The surface this binder covers on its target, a DUF2789 domain-containing protein, is built from short helices and the loops between them. It combines hydrophobic leucine, isoleucine and valine side chains with several acidic residues, a few basic ones, and stretches of exposed backbone that can make hydrogen bonds.

Target sequence: METEQPNLGTLFAQLGMDSDPASIDRFISAHPLQGDVKLIDAPFWNERQARFLKEELRADGGDWAIPIDELNVRLHQQA

Starting binder, a 77-residue minibinder: SIARRLFERLAREMGLEGEDRRIIRNSYLILRHILRRNGIDPDAPEEALDRLSPEERAAITAEFKIRVPLMAREYSP

A model of the two together, with the target as the first chain:
């Protein structure tokens, strides 16, 4: 379902990853982050992905802040 | 608004008022998101805050206190 606001699905698509719920769940399960590892420092991002995440976290009024927060939380829940 | 009122209380309690402006802004957006997921209009009049059940308020607060520090870490060196 398309919305006017970015969500976790559109974030995965923006990162060039399969964005269906099952693929998202598999990615999260496969890539746990330890609590002291920053999302943008995770070893599994390529350079473009890491840059996008960093730039969107630093942007004033960034629409991606909420889905990036959700991803960060989900990846850290394993650790 | 209920979101602004609750954010003022939580931000003071957690010491967010001295943080990077981006951390403060994103914390507020996170609170609004949490309220919406709990069926609460973040733009409702602030008087509605007194009508939240203790359980709703505790759940919203607990989630906020988990998410915000994790997000704020992204801005540290």
């Amino acid at each position: 379902m398309e919305t006017e606001q970015p969500n976790l699905g559109t974030l995965f698509a923006q990162l060039g990853m399969d964005s269906d719920p099952a693929s998202i769940d598999r990615f999260i399960s496969a890539h746990p982050l330890q609590g002291d590892v920053k999302l943008i420092d995770a070893p599994f991002w390529n350079e473009r992905q890491a840059r996008f995440l960093k730039e969107e976290l630093r942007a004033d009024g960034g629409d991606w802040a909420i889905p990036i927060d959700e991803l960060n939380v989900r990846l850290h829940q394993q650790a | 608004s209920i979101a602004r009122r609750l954010f003022e209380r939580l931000a003071r309690e957690m010491g967010l008022e001295g943080e990077d402006r981006r951390i403060i802004r994103n914390s507020y957006l996170i609170l609004r998101h949490i309220l919406r997921r709990n069926g609460i209009d973040p733009d409702a009049p602030e008087e509605a805050l007194d009508r939240l059940s203790p359980e709703e308020r505790a759940a919203i607060t607990a989630e906020f206190k988990i998410r915000v520090p994790l997000m704020a870490r992204e801005y540290s060196p």

All structures and outcomes here are computed at the modelled interface, and none is measured.

The binder meets this surface with two helices. Helix 2 lays Leu29 and His33 against target Ile66 and reaches target Asp60 with Arg25. Helix 4 runs from target Asp69 and Val73 across to target Lys38, Leu39 and Leu57. Each round makes substitutions in the best design so far and is compared with it.

Round 1 changes arginine 67 to tyrosine and leucine 70 to isoleucine, and predicted binding is worse. In the starting design, binder Arg67 forms a salt bridge with target Asp69 and rests on Val73, while binder Leu70 lies against target Asn72, Val73 and His76. The variant cannot be placed reliably, so its contacts are unknown. Tyrosine has no positive charge to offer the aspartate, a plausible cost, but this round cannot separate the two substitutions.

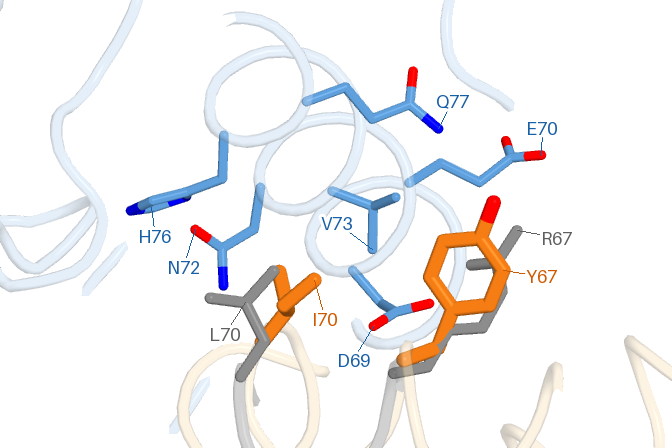
Arginine 67 to tyrosine and leucine 70 to isoleucine, overlaid on the earlier pose near target Asp69, Asn72, Val73 and His76, with old side chains gray, new ones orange and target residues blue. Each close-up shows one of several predicted models, with close polar atoms joined by dashes; a bond that most other predictions lack is treated as absent in the text.

In round 2, leucine 29 to glutamine with methionine 71 to arginine is predicted to make a poorer binder. Binder Leu29 sits against target Ile66, whereas binder Met71 only grazes target Asp69 and Asn72. No dependable binding geometry emerges. A polar amide is a poor partner for isoleucine, and a long charged side chain may not fit at 71, so either could be responsible.

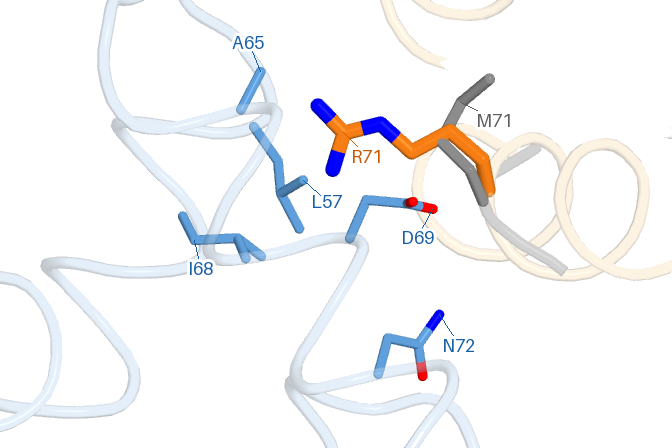
Methionine 71 to arginine, near target Leu57, Ile68, Asp69 and Asn72.

Round 3, glutamate 74 to glutamine, leaves the binder neither more nor less potent in the prediction. Binder Glu74 lies against target Lys38, Leu39 and Leu57 and hydrogen bonds to the backbone of Leu39 and Ile40. Glutamine, similar in shape but neutral, keeps the bond to Leu39 and loses the one to Ile40. Meanwhile binder Arg73 shifts from target Lys38 to Asp36, which may compensate. The starting design stays in place.

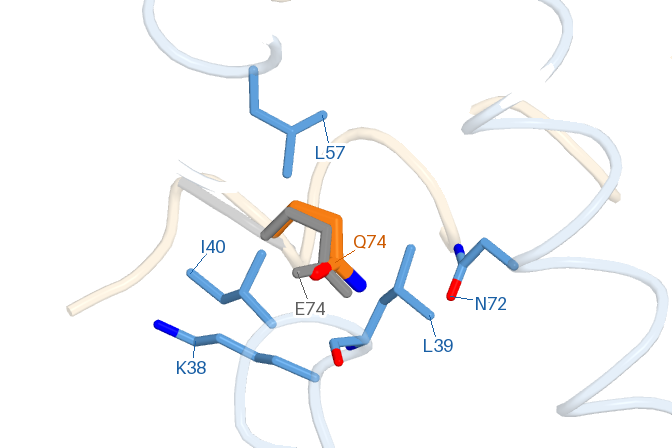
Glutamate 74 to glutamine, among target Lys38, Leu39, Ile40 and Leu57.

Round 4 pairs leucine 70 to isoleucine with serine 76 to aspartate, and the result roughly matches the best design so far in predicted binding. Binder Ile70 still touches target Asn72 and His76, but gives up Val73 and the backbone hydrogen bond to Asn72. Binder Asp76 keeps the serine's bond to target Lys38, as expected for a bond made through the binder's main chain. Since isoleucine is tolerated here, suspicion for round 1 falls on the tyrosine at 67.

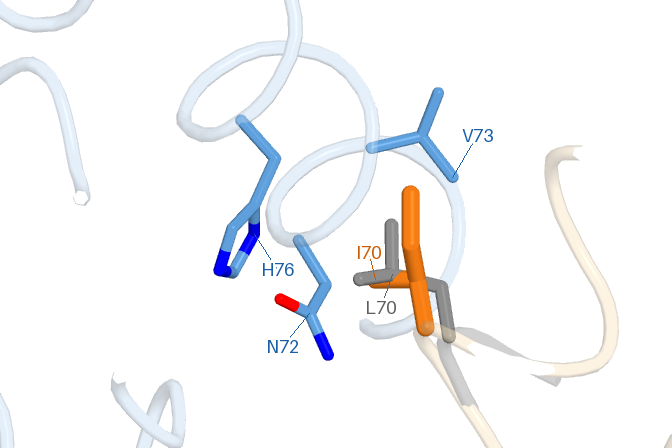
Leucine 70 to isoleucine, beside target Asn72, Val73 and His76.

Round 5 tests glutamate 74 to phenylalanine, which gives a looser predicted binder. Its position on the target is uncertain. A phenyl ring cannot accept the hydrogen bonds that glutamate takes from the backbone of target Leu39 and Ile40, and it may also be too bulky for the site.

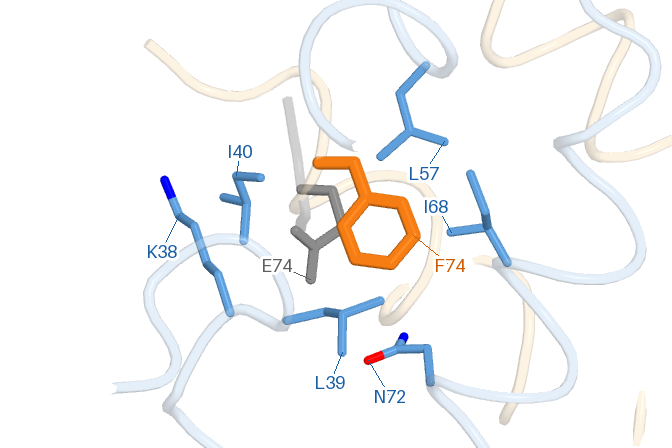
Glutamate 74 to phenylalanine, with target Lys38, Leu39, Ile40, Leu57 and Ile68.

With arginine 25 to asparagine in round 6, predicted binding is essentially unaffected. Binder Arg25 makes a salt bridge with target Asp60 and a hydrogen bond to the backbone of Ala59. The shorter asparagine loses both but hydrogen bonds to Asp60 instead. A neutral polar contact apparently serves about as well as the ion pair, and the arginine stays.

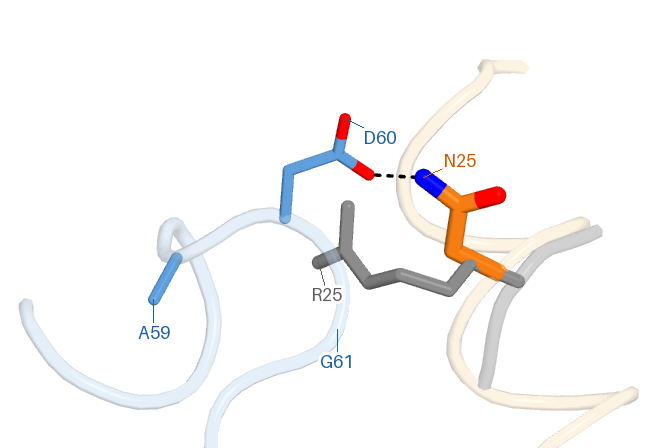
Arginine 25 to asparagine, next to target Ala59, Asp60 and Gly61.

In round 7, tyrosine 75 to phenylalanine is predicted to make a better binder. Binder Tyr75 leans on target Leu57 and hydrogen bonds to its backbone. Removing the hydroxyl gives up that bond, but the ring now contacts both Leu57 and Arg58 of the target. Nonpolar packing seems worth more here than the hydrogen bond, perhaps because a partly buried hydroxyl must first shed its water. Phe75 is carried forward.

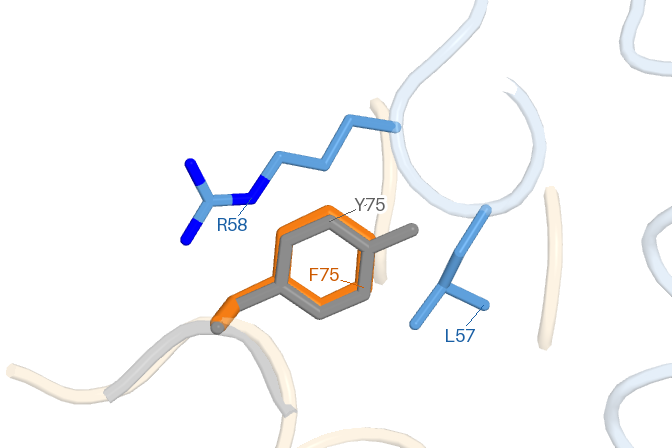
Tyrosine 75 to phenylalanine, against target Leu57 and Arg58.

Round 8, glutamate 74 to aspartate, lowers the binder's predicted potency. Aspartate still bonds to the backbone of target Leu39 and Ile40 and touches Ile40 and Leu57, but it no longer packs against Lys38 and Leu39. The charge is unchanged, which points to length: a side chain one carbon shorter may fit the site less well. New bonds from binder Arg73 and Pro77 to the target do not make up the difference.

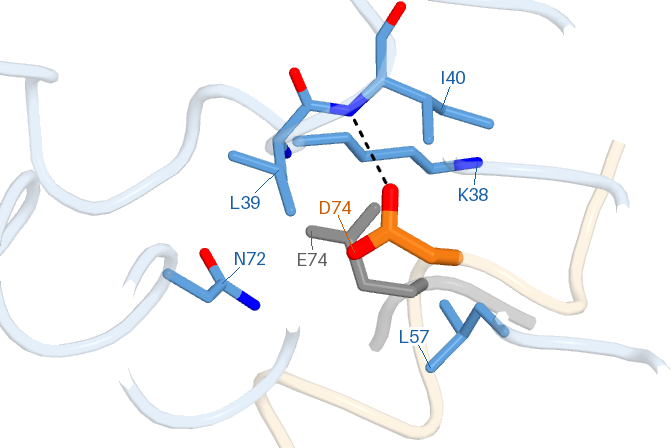
Glutamate 74 to aspartate, among target Lys38, Leu39, Ile40 and Leu57.

Round 9 returns to glutamate 74 to phenylalanine, now alongside Phe75, and predicted binding falls far below that of the best design so far. Again there is no trustworthy model of the complex. Although target Leu39, Ile40 and Leu57 make the site look hydrophobic, its backbone NH groups probably still need a polar partner.

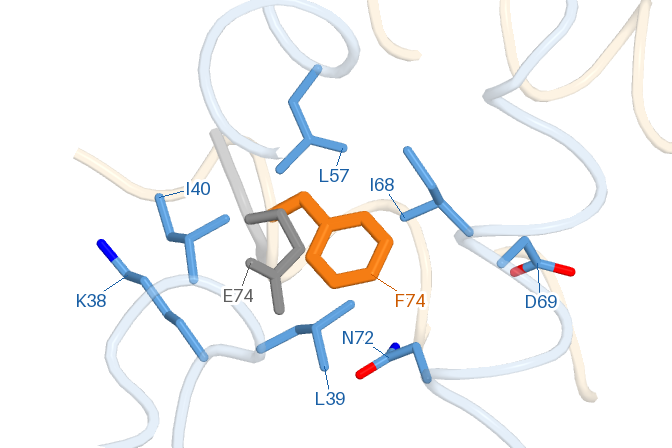
Glutamate 74 to phenylalanine, near target Lys38, Leu39, Ile40, Leu57 and Asn72.

Round 10 evaluates asparagine 26 to lysine with isoleucine 30 to tyrosine, and the binder is predicted to be far looser. Binder Asn26 hydrogen bonds to the backbone of target Leu57, and binder Ile30 rests on target Asp69. Both replacements are larger and could hold helix 2 away from the surface. With no reliable placement and two changes at once, that remains a guess.

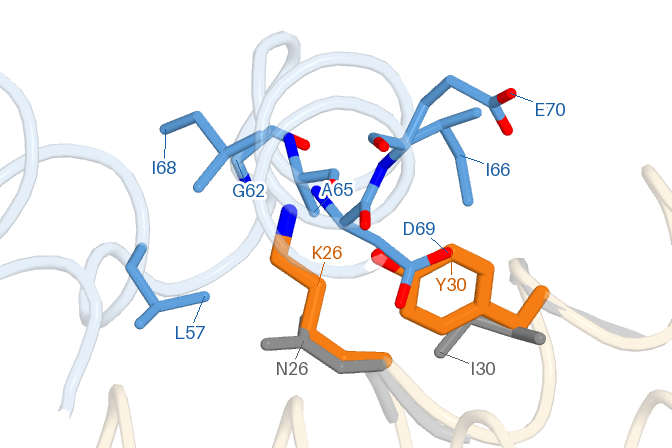
Asparagine 26 to lysine and isoleucine 30 to tyrosine, overlaid on the earlier pose near target Leu57, Ile66 and Asp69.

Under leucine 29 to valine and arginine 73 to glutamate, in round 11, predicted binding is far worse. Binder Leu29 covers target Ile66. Binder Arg73 bonds to the backbone of target Gly35 and, in the current design, to His76, while lying along Lys38. The variant's contacts cannot be determined. Valine may fall short of Ile66, and glutamate would bring a negative charge near target Asp36 while being unable to donate a hydrogen bond.

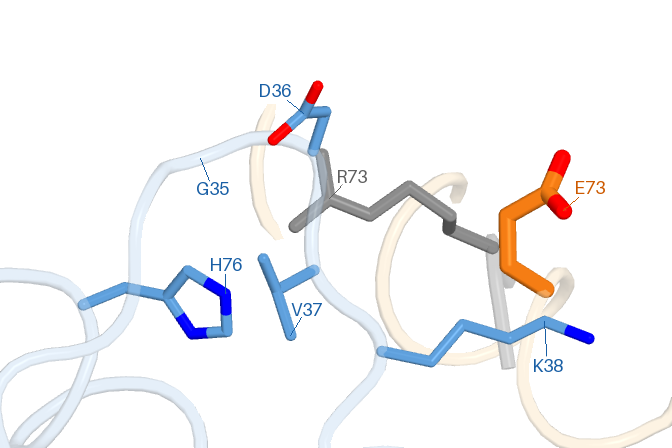
Arginine 73 to glutamate, near target Gly35, Asp36, Lys38 and His76.

In round 12, glutamate 47 to aspartate is predicted to leave binding about the same. This binder position lies in helix 3, and neither side chain makes lasting contact with the target. A conservative change away from the interface has little to act on, and it is not kept.

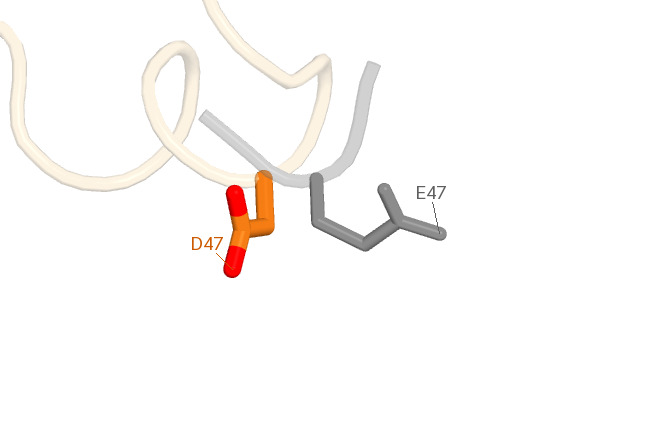
Glutamate 47 to aspartate, with no target residue close enough to be drawn.

Round 13 revisits glutamate 74 to glutamine, which renders the binder less potent in the prediction. The substitution was neutral in round 3, but with Phe75 present the complex is no longer modelled with confidence. The contacts do not explain the difference. Tolerance seen in one design need not carry over to the next.

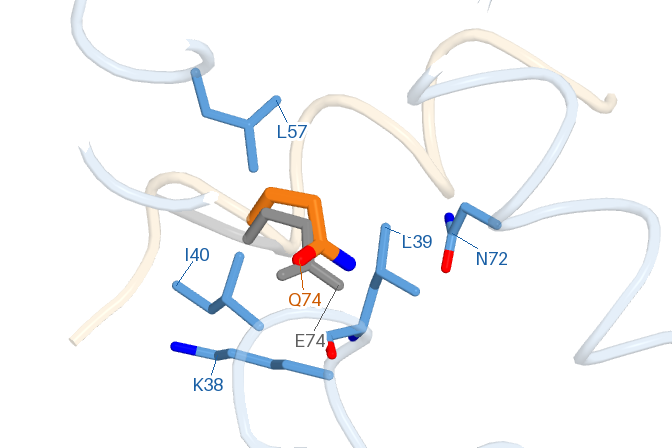
Glutamate 74 to glutamine, with target Lys38, Leu39, Ile40 and Leu57.

Round 14 combines glutamate 74 to tyrosine with serine 76 to tyrosine, and the pair is predicted to underperform the best design so far by a wide margin. Where it binds is unresolved. A ring at 74 likely disrupts the bonds to target Leu39 and Ile40, as inferred for phenylalanine. The effect at binder position 76, whose backbone bonds to target Lys38, cannot be separated out.

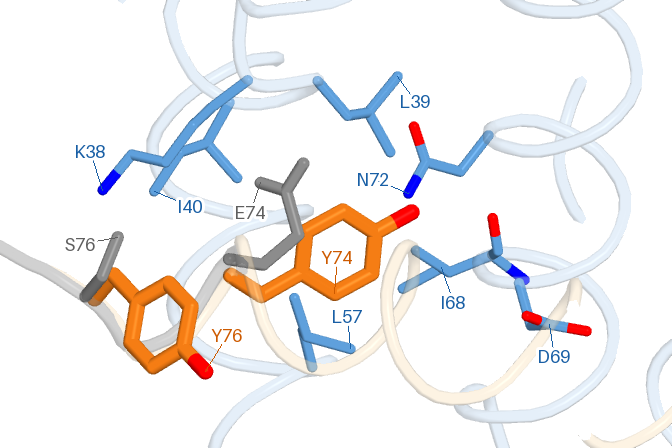
Glutamate 74 to tyrosine and serine 76 to tyrosine, overlaid on the earlier pose near target Lys38, Leu39, Ile40 and Leu57.

Round 15 tests arginine 73 to lysine, and the binder is predicted to be about as tight as before. Lysine keeps the hydrogen bond to the backbone of target Gly35 but drops the contacts with target Lys38 and His76. Those contacts therefore seem to contribute little. The substitution is not adopted.

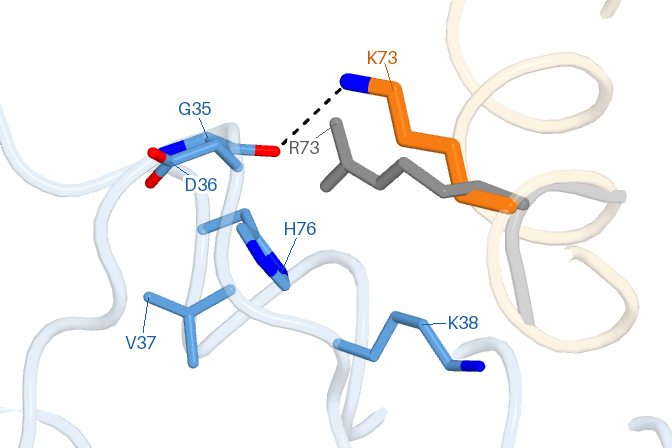
Arginine 73 to lysine, beside target Gly35, Asp36, Lys38 and His76.

With glutamate 47 to aspartate and glutamate 74 to glutamine together in round 16, predicted binding is worse. The model again finds no secure placement. Rounds 12 and 13 tested each substitution alone on this same design, so the likely cause is glutamine at 74, where the target backbone seems to prefer a charged acceptor.

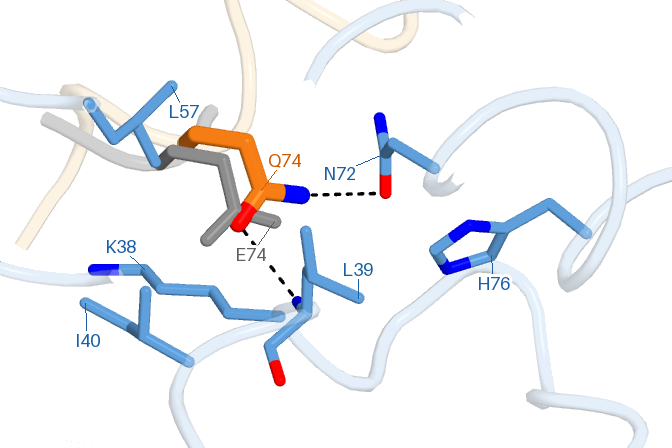
Glutamate 74 to glutamine, near target Lys38, Leu39, Ile40 and Asn72.

In round 17, arginine 22 to alanine with arginine 73 to glutamine is predicted to make a far better binder. Binder Arg22 presses against target Arg58, putting two positive charges close together, whereas alanine only brushes target Leu57 and Arg58. Binder Gln73 keeps the bond to target Gly35 without placing a positive charge beside Lys38. Helix 2 also gains contacts: binder Arg25 adds hydrogen bonds to the backbone of target Leu57 and Asp60, and binder Leu29 reaches target Gly62. Relief of charge repulsion is a reasonable inference, though neither substitution is tested alone. Both are carried forward.

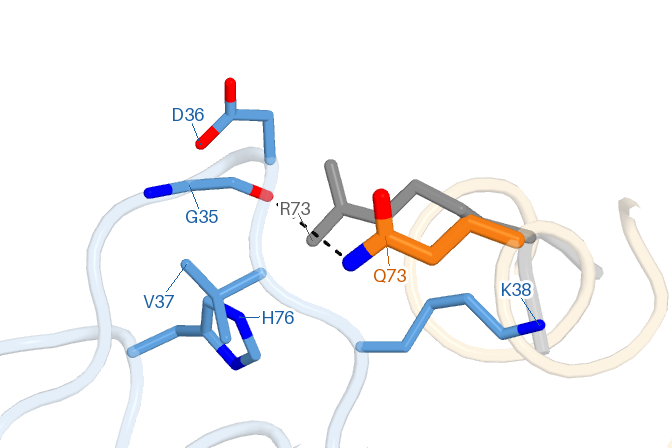
Arginine 73 to glutamine, near target Gly35, Asp36, Lys38 and His76.

Round 18, arginine 25 to lysine with glutamate 74 to aspartate, reduces predicted potency. Arginine's broad guanidinium group suits bonding to the backbone of target Leu57, Ala59 and Asp60 together, and lysine keeps only the bond to Ala59. Binder Asp74 retains its bonds to target Leu39 and Ile40 but loses the main-chain bond to Arg58 that Glu74 makes in this design. Binder Leu29 also leaves target Ile66, although binder Asp20 gains a salt bridge with target Arg58. Aspartate alone was unfavorable in round 8, so lysine's share is unclear.

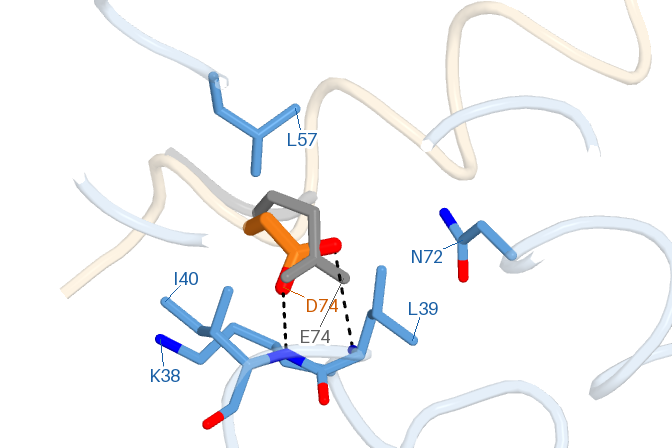
Glutamate 74 to aspartate, with target Lys38, Leu39, Ile40 and Leu57.

Round 19 changes glutamate 74 to tyrosine on its own, and predicted binding falls far short of the best design so far. No convincing arrangement of the complex is found. Tyrosine can hydrogen bond, but its hydroxyl sits at the end of a rigid ring and probably cannot take the carboxylate's place against target Leu39 and Ile40.

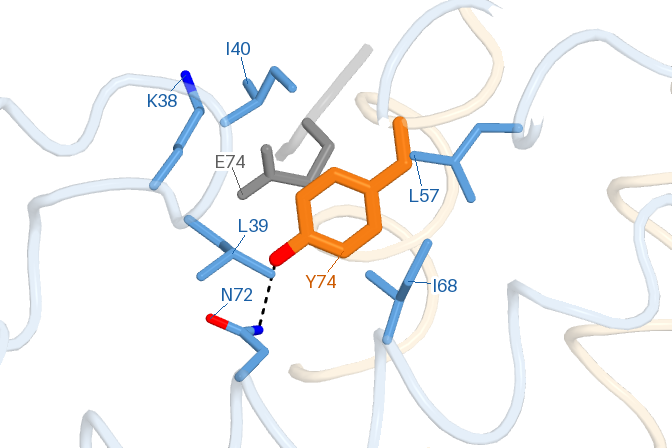
Glutamate 74 to tyrosine, among target Lys38, Leu39, Ile40, Leu57 and Ile68.

The best design overall comes from round 17 and carries arginine 22 to alanine, arginine 73 to glutamine and tyrosine 75 to phenylalanine. Its interface is modelled with confidence, and it is predicted to bind far better than the starting design.

Final sequence: SIARRLFERLAREMGLEGEDRAIIRNSYLILRHILRRNGIDPDAPEEALDRLSPEERAAITAEFKIRVPLMAQEFSP

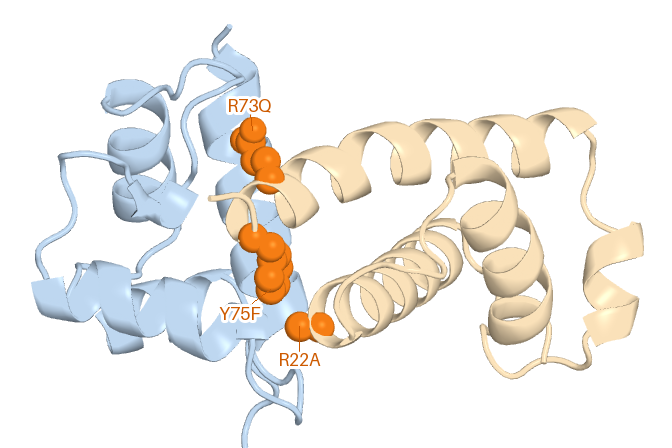
The whole final complex, with the target pale blue, the binder pale orange and the side chains that differ from the start shown as orange spheres.

Above all, the predictions favor glutamate at binder position 74, hydrogen bonded to the backbone of target Leu39 and Ile40. Aromatic rings and the shorter aspartate do worse there, and glutamine is tolerated only in the starting design. At 75 they favor a plain phenyl ring against target Leu57 and Arg58. They also favor a small neutral residue at 22 together with a neutral hydrogen-bond donor at 73 facing target Gly35.

The rest of the modelled interface is carried by binder Arg25 and Asn26 on the backbone from target Leu57 to Asp60, by binder Leu29, Ile30 and His33 over target Ile66, by binder Arg67 paired with target Asp69 and Glu70, and by an aliphatic side chain at binder position 70 near target His76. The evidence is weaker here, since most of these positions changed only in pairs and His33 is untested. On balance, the predictions argue against added bulk at 26 and 30, a polar or shorter side chain at 29, loss of the positive charge at 67, an acid at 73, and positive charges crowded against target Arg58 and Lys38.